Side-chain swaps in a minibinder against ferredoxin III

The target was bacterial ferredoxin III: MITGLTKGGAEWTPQFATHLDQSKCIGCGRCYKVCPRNVLDLVERELDDDNDDEDDNMMVMSLANPADCIGCGSCGRVCPKDCYTYAPA

The starting design was a 73-residue helical minibinder: SARALLDYLASQARKAQSEDEIYYLYAQLANNFLDDANIDVFIELKERILKAKSLDEIQEAFVDIAEIIKERQ

The two are predicted to dock like this:
Amino acid sequence: MITGLTKGGAEWTPQFATHLDQSKCIGCGRCYKVCPRNVLDLVERELDDDNDDEDDNMMVMSLANPADCIGCGSCGRVCPKDCYTYAPA
Amino acid sequence: SARALLDYLASQARKAQSEDEIYYLYAQLANNFLDDANIDVFIELKERILKAKSLDEIQEAFVDIAEIIKERQ
Repeated sequence: MITGLTKGGAEWTPQFATHLDQSKCIGCGRCYKVCPRNVLDLVERELDDDNDDEDDNMMVMSLANPADCIGCGSCGRVCPKDCYTYAPA
Repeated sequence: SARALLDYLASQARKAQSEDEIYYLYAQLANNFLDDANIDVFIELKERILKAKSLDEIQEAFVDIAEIIKERQ
């Protein structure tokens, strides 16, 4: 069992990213900038003809290599849209 | 306390014998200290880890960032 401590001395365990809700993602890249592994990939969103885009919403984050996740939770801590779901190992 | 945990994590980073140990310590550091005030130093740490050519460089990066966070406490 992998464990750590919180600032208050309680036990903490890694929580691994299992899902990224692309419908919430704004493509900001904050999660990518803090992830120390090759877990995430910023890709182009698929758009349909009914979707008038705003230029800033063409990109979306992809949970490309979830097996490389170290369980740090950084991506969720910096995500402005709360896109991530986590589970223990 | 926050300062005590940062001292502990830095101490563990100096003793680390593999990158896996550093990633474990990264996870603890981020879980406890990553917020909007510190995102800049976490981006720097990530970049230094990716550019590092040795475990020593990774350890140094971790220790440097932990000290900056400690000074901000």

At the site, the binder's second helix lay against target Trp12, Pro36, Ile70 and Cys72. The following loop reached target Arg30, Arg77 and Val78, and the third helix ran beside target residues Tyr32 to Pro36. All structures and binding changes were computed, and none was measured in the lab. Each variant was made from, and compared with, the best design so far, called the template.

Following Ala27Ile and Phe33Pro, the binder was predicted to bind far more weakly. No reliable complex emerged. Binder Ala27 had nestled against target Trp12 and Cys72, while Phe33 had no consistent contact. Isoleucine may have crowded the interface, or proline may have distorted the second helix.

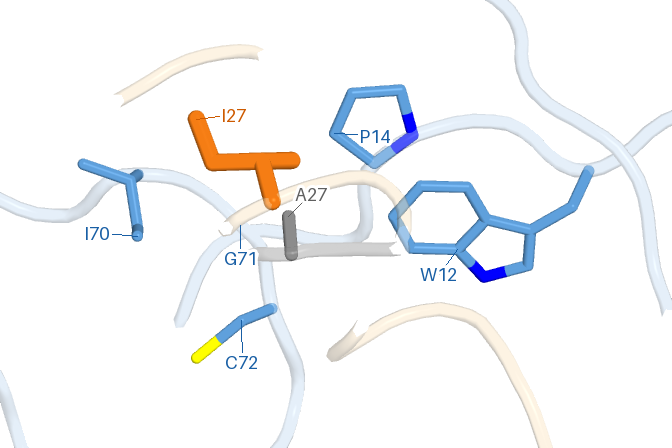
Ala27Ile laid onto the earlier pose near target Trp12 and Cys72, with the old side chain gray, the new one orange and target residues blue. These views use one predicted model apiece and draw its polar contacts as dashes; the text goes by what most predictions agree on, which may be fewer bonds.

With Tyr23Leu in place, the binder appeared to match the template in predicted binding. The tyrosine had touched target Pro36, Arg37 and Ile70, whereas leucine reached only Pro36. The ring's extra reach seemed to contribute little.

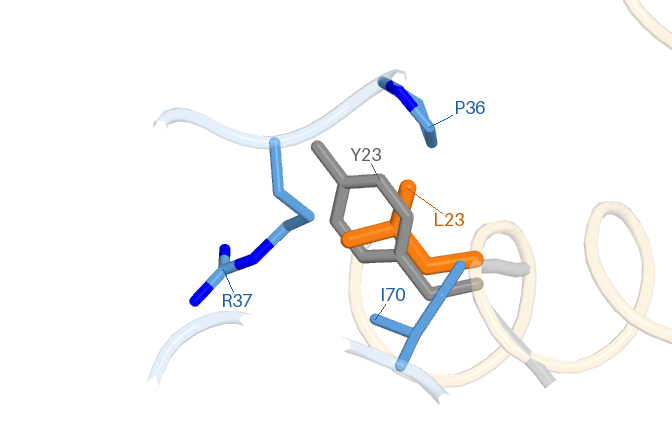
Tyr23Leu beside target Pro36, Arg37 and Ile70.

The modeled complex suggested that Ile43Phe with Lys46Gln left binding about the same. In the third helix, phenylalanine kept the contact with target Lys33 and added Val34. Glutamine preserved lysine's hydrogen bonds to the backbone of target Tyr32 and Cys35, so a neutral donor could apparently serve there.

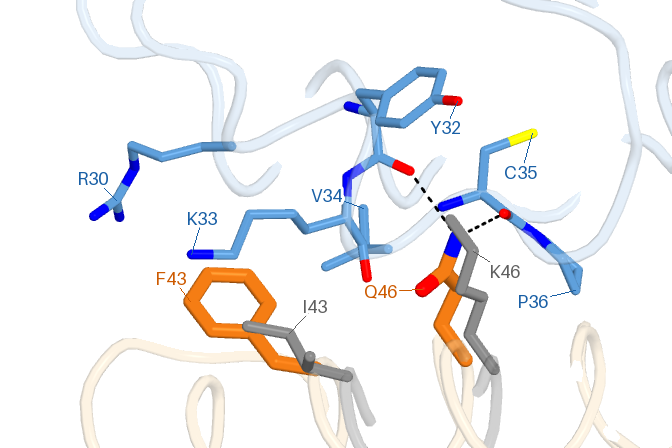
Ile43Phe and Lys46Gln along target Tyr32, Lys33, Val34 and Cys35.

The variant carrying Tyr24Leu and Gln28Arg was compared with the template, and its computed binding was judged equivalent. Leucine met target Ile2, where tyrosine had lacked a steady partner. Arginine lay against target Trp12 as glutamine had, with no new pairing for its charge.

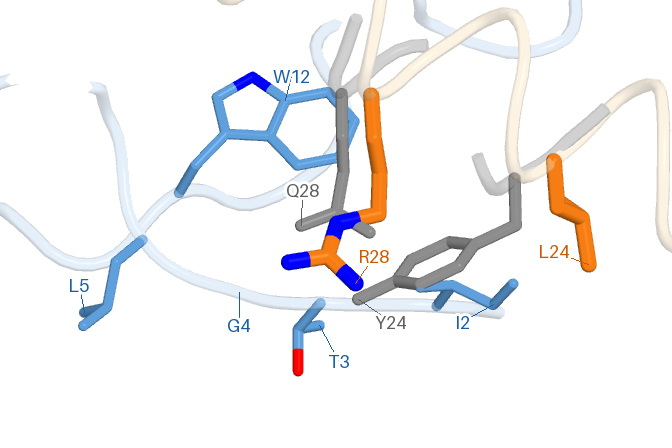
Tyr24Leu and Gln28Arg near target Ile2 and Trp12.

Tyr24Glu with Ile43Leu was flagged in the prediction as probably indistinguishable from the template. Binder position 24 still had no lasting contact, and leucine added target Val34 to Lys33. Gains elsewhere, including a backbone hydrogen bond to target Lys7, may have offset losses such as binder Tyr26's bond to target Val34.

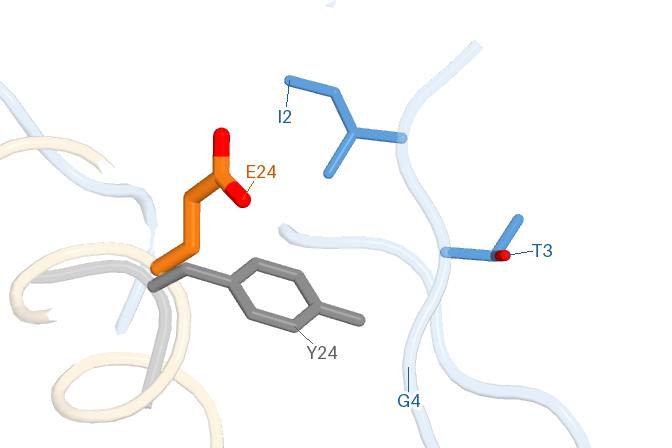
Tyr24Glu near target Ile2, Thr3 and Gly4.

Following Ile39Glu and Lys46Arg, the binder was predicted to bind more strongly. Isoleucine had rested on target Val34 and Val78; glutamate kept Val78 and formed a salt bridge with target Arg30. Arginine retained the hydrogen bonds to the backbone of target Tyr32 and Cys35 and lay against Tyr32 and Lys33. The new charge pair was a plausible cause, although neither swap was tested alone. Both entered the template.

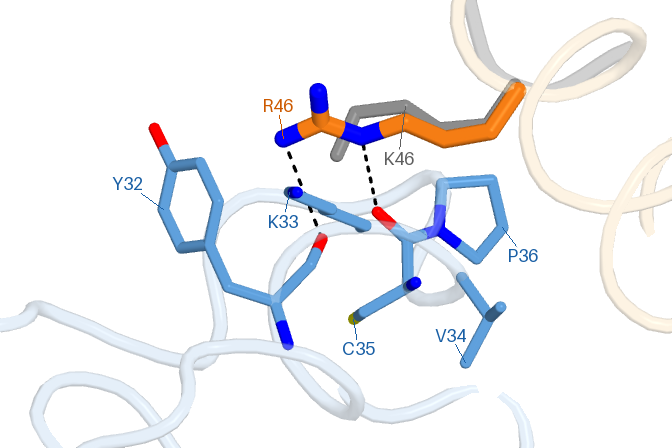
Lys46Arg beside target Tyr32, Lys33, Cys35 and Pro36.

With Gln28Asn in place, modeled binding appeared to match the template's. The shorter amide still touched target Gly4 and Trp12 and hydrogen-bonded to the backbone of target Leu5. Binder Leu5 and Tyr8 gained contact with that leucine, but binder Leu34 lost its backbone bond to target Arg77. The template stood.

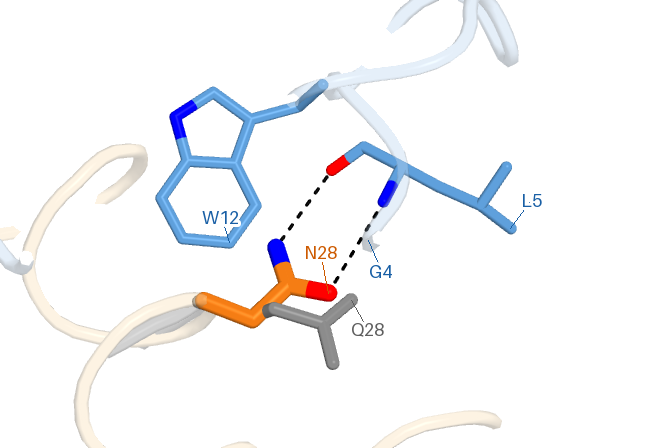
Gln28Asn among target Gly4, Leu5 and Trp12.

The modeled complex suggested that Tyr24Ser together with Gln28Asn tightened binding, and the pair was carried forward. Serine touched target Ile2, which tyrosine had not steadily reached, while the other contact changes repeated those of the preceding variant. Since asparagine alone had been neutral, the gain seemed to need serine, by itself or in combination.

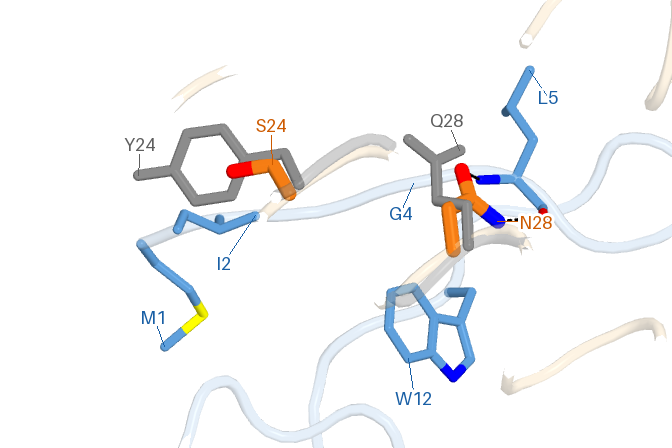
Tyr24Ser and Gln28Asn near target Ile2, Leu5 and Trp12.

Set against the new template, the variant with Ala2Gly and Leu5Phe was judged equivalent in predicted binding. In the first helix, position 2 only grazed target Lys7 with either residue. Phenylalanine added target Thr6 to Leu5 and Lys7, but binder Ser1 lost its backbone bond to target Lys7, perhaps canceling any benefit.

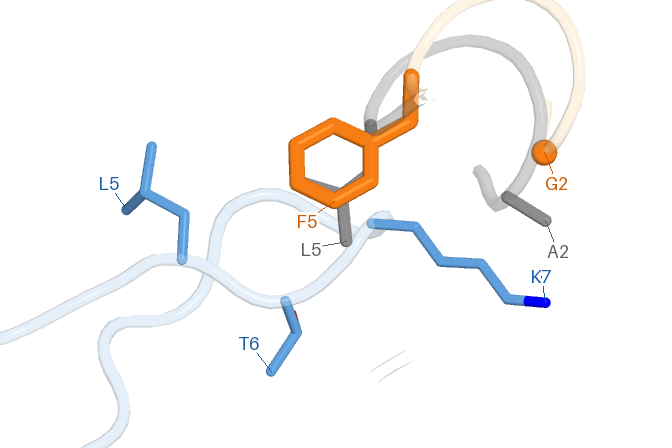
Ala2Gly and Leu5Phe beside target Leu5, Thr6 and Lys7.

Leu5Phe with Phe42Ile was flagged as looser in the prediction. This time Phe5 touched target Thr6 and Lys7 but lost target Leu5, and binder Asp36 lost its salt bridge to target Arg30. Position 42 only skimmed the target before and after. Because Leu5Phe had been tolerated in the previous pairing, suspicion fell on Phe42Ile, possibly through altered packing within the binder.

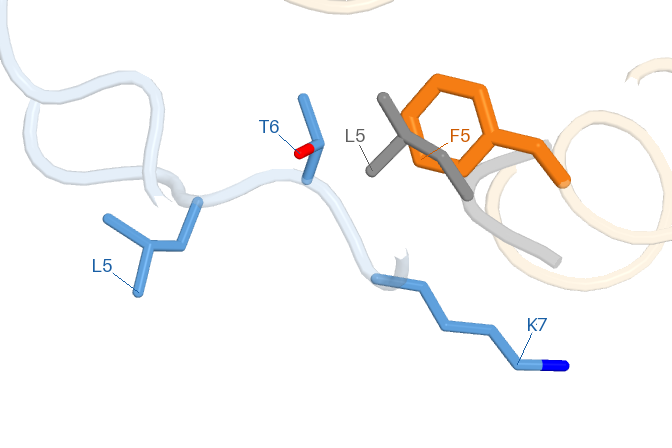
Leu5Phe against target Leu5, Thr6 and Lys7.

Following Asn28Gln and Leu50Gln, the binder was expected to bind more weakly. Gln28 lost asparagine's contacts with target Gly4 and Trp12 and its hydrogen bond to target Leu5. Gln50 bonded to the backbone of target Pro36, which leucine had merely brushed. The losses offered an explanation, but glutamine had made those same contacts earlier, so it could not be blamed alone.

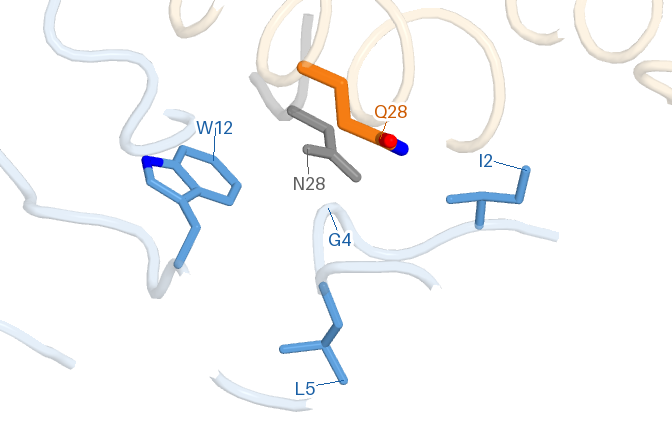
Asn28Gln near target Gly4, Leu5 and Trp12.

With Ile58Met in place, the binder appeared to outbind the template in the model, and the swap was kept. Neither residue at this fourth-helix position had a steady contact with the target, and the only change elsewhere was that binder Leu34 left target Val34. The contacts did not explain the gain.

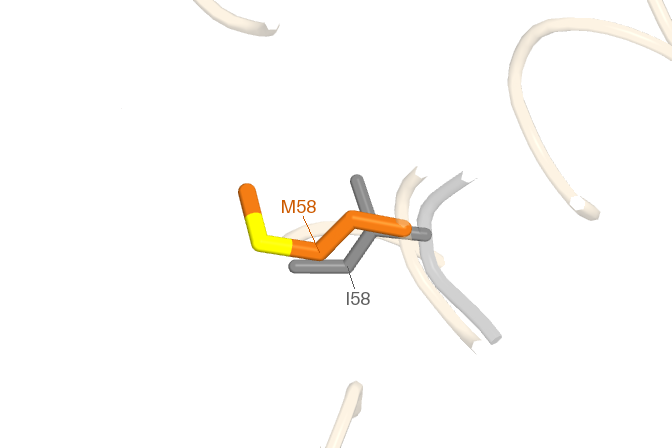
Ile58Met, with no target residue close enough to be drawn.

The modeled complex suggested that Glu39Tyr with Phe42Trp loosened binding greatly. Tyrosine lay against target Arg30, Val34 and Val78 and bonded to the Arg30 backbone, but glutamate's salt bridge was gone. Tryptophan, like phenylalanine, scarcely met the target. Losing the charge pair may have been costly, as may the added bulk at either position.

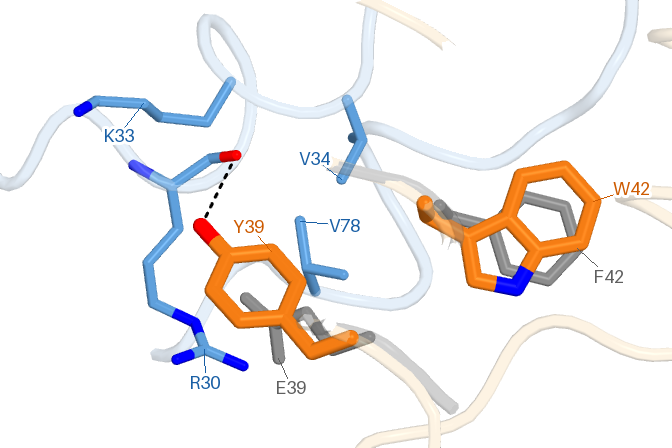
Glu39Tyr and Phe42Trp near target Arg30, Lys33, Val34 and Val78.

The Ser24Tyr variant was judged better in computed binding and became the template. Serine had by now only a glancing contact with target Ile2, whereas the ring spread across target Ile2, Gly4, Trp12 and Pro14. Binder Glu21 and Leu25 also reached Ile2, and binder Tyr8 bonded to the backbone of target Thr3. Covering this largely nonpolar patch probably helped. Tyrosine had found no steady partner here in earlier templates, so its value seemed to depend on the surrounding design, which now held both Asn28 and Met58.

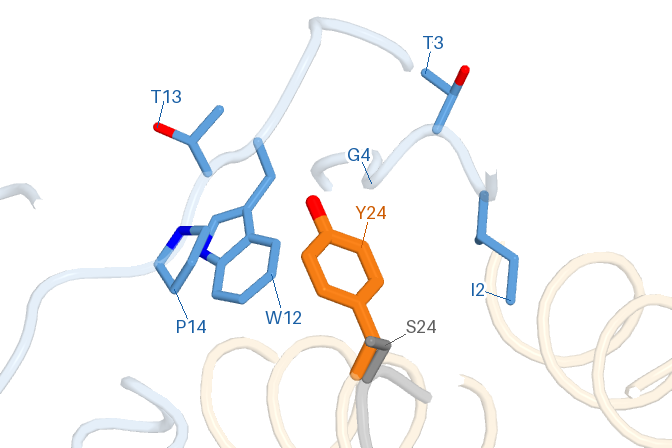
Ser24Tyr beside target Ile2, Gly4, Trp12 and Pro14.

Glu39Asp was flagged as far looser than the template in predicted binding. Aspartate kept the salt bridge with target Arg30 but, being one methylene shorter, lost target Val78. Farther away, binder Tyr24 lost target Trp12. Charge alone thus seemed insufficient, and glutamate's length probably let it pair with the arginine while resting on the valine.

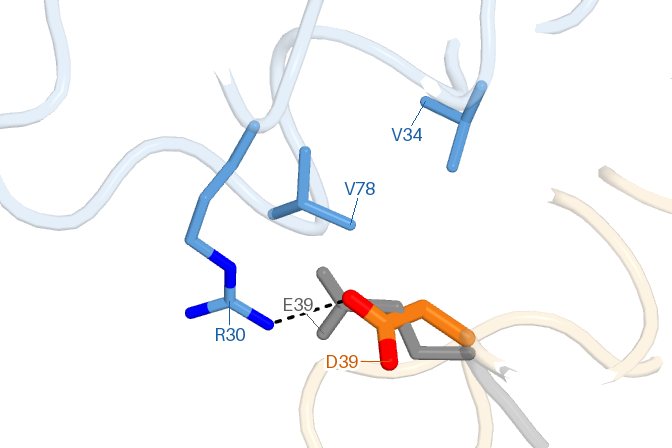
Glu39Asp near target Arg30, Val34 and Val78.

Following Phe33Leu, the binder was predicted to bind about as strongly as before. Leucine leaned on target Lys7 as phenylalanine had, suggesting that a ring was unnecessary. Binder Asn32 lost its hydrogen bonds to Lys7, while binder Asn31 gained a backbone bond to target Cys72. The swap was not kept.

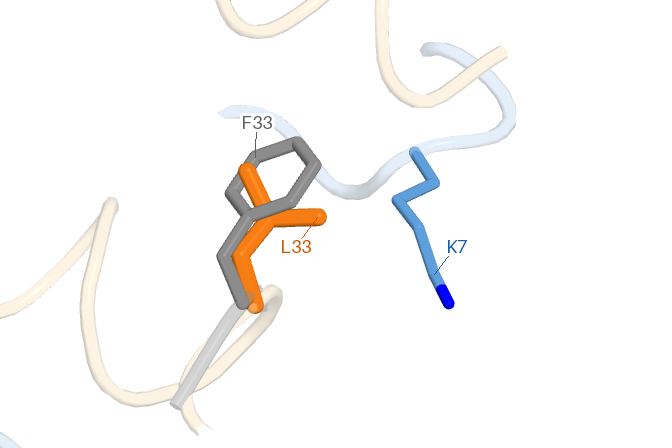
Phe33Leu beside target Lys7.

With Tyr24Trp and Ala30Leu in place, the binder appeared to fall far below the template in modeled binding. Tryptophan retained only target Ile2, giving up Gly4, Trp12 and Pro14. Alanine had lightly touched target Cys72, Ser74 and Arg77, whereas leucine pressed against Pro36 and Cys72. Either enlargement could have disturbed the seating of the second helix.

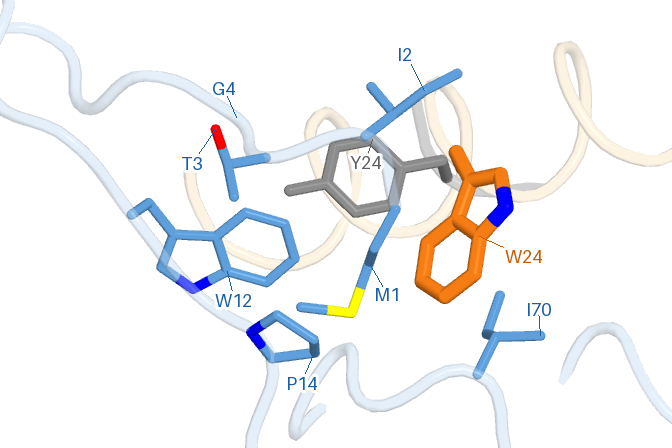
Tyr24Trp near target Ile2, Gly4, Trp12 and Pro14.

The best design overall was the Ser24Tyr variant: SARALLDYLASQARKAQSEDEIYYLYANLANNFLDDANEDVFIELRERILKAKSLDEMQEAFVDIAEIIKERQ

It differed from the start by Gln28Asn, Ile39Glu, Lys46Arg and Ile58Met, position 24 having returned to tyrosine, and its predicted binding was far better.

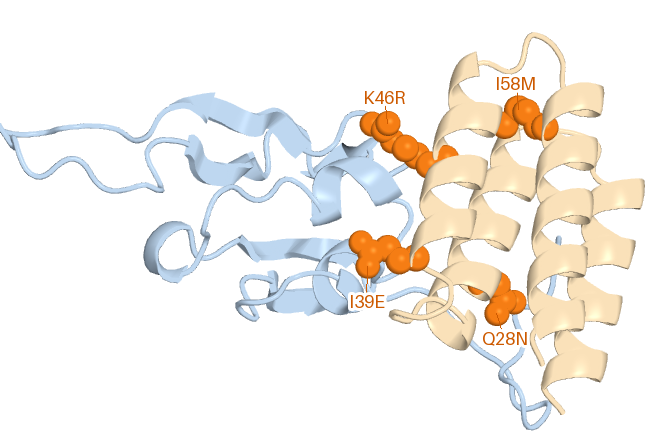
The final complex, with the target pale blue, the binder pale orange and the side chains that differ from the start as orange spheres.

Against this target, the predictions favored a closely seated second helix. Binder Tyr24 covered the patch formed by target Ile2, Trp12 and Pro14, and a short amide at binder position 28 bonded to the backbone of target Leu5. Binder Tyr26, Asn31 and Leu34, never varied, extended the interface over target Val34, Cys72 and Arg77. In the third helix, the predictions favored glutamate at 39, long enough to reach both target Arg30 and Val78, and a long hydrogen-bond donor such as arginine at 46 for the backbone of target Tyr32 and Cys35. Binder Met58 was preferred for no visible reason, and positions 23, 33 and 43 tolerated leucine.

The clearest change to avoid was shortening binder Glu39. The predictions also counted against larger side chains at binder Ala27 and Ala30, tryptophan at 24, proline at 33, tyrosine at 39, glutamine at 50 and replacement of Phe42, although each of these was seen only alongside another swap.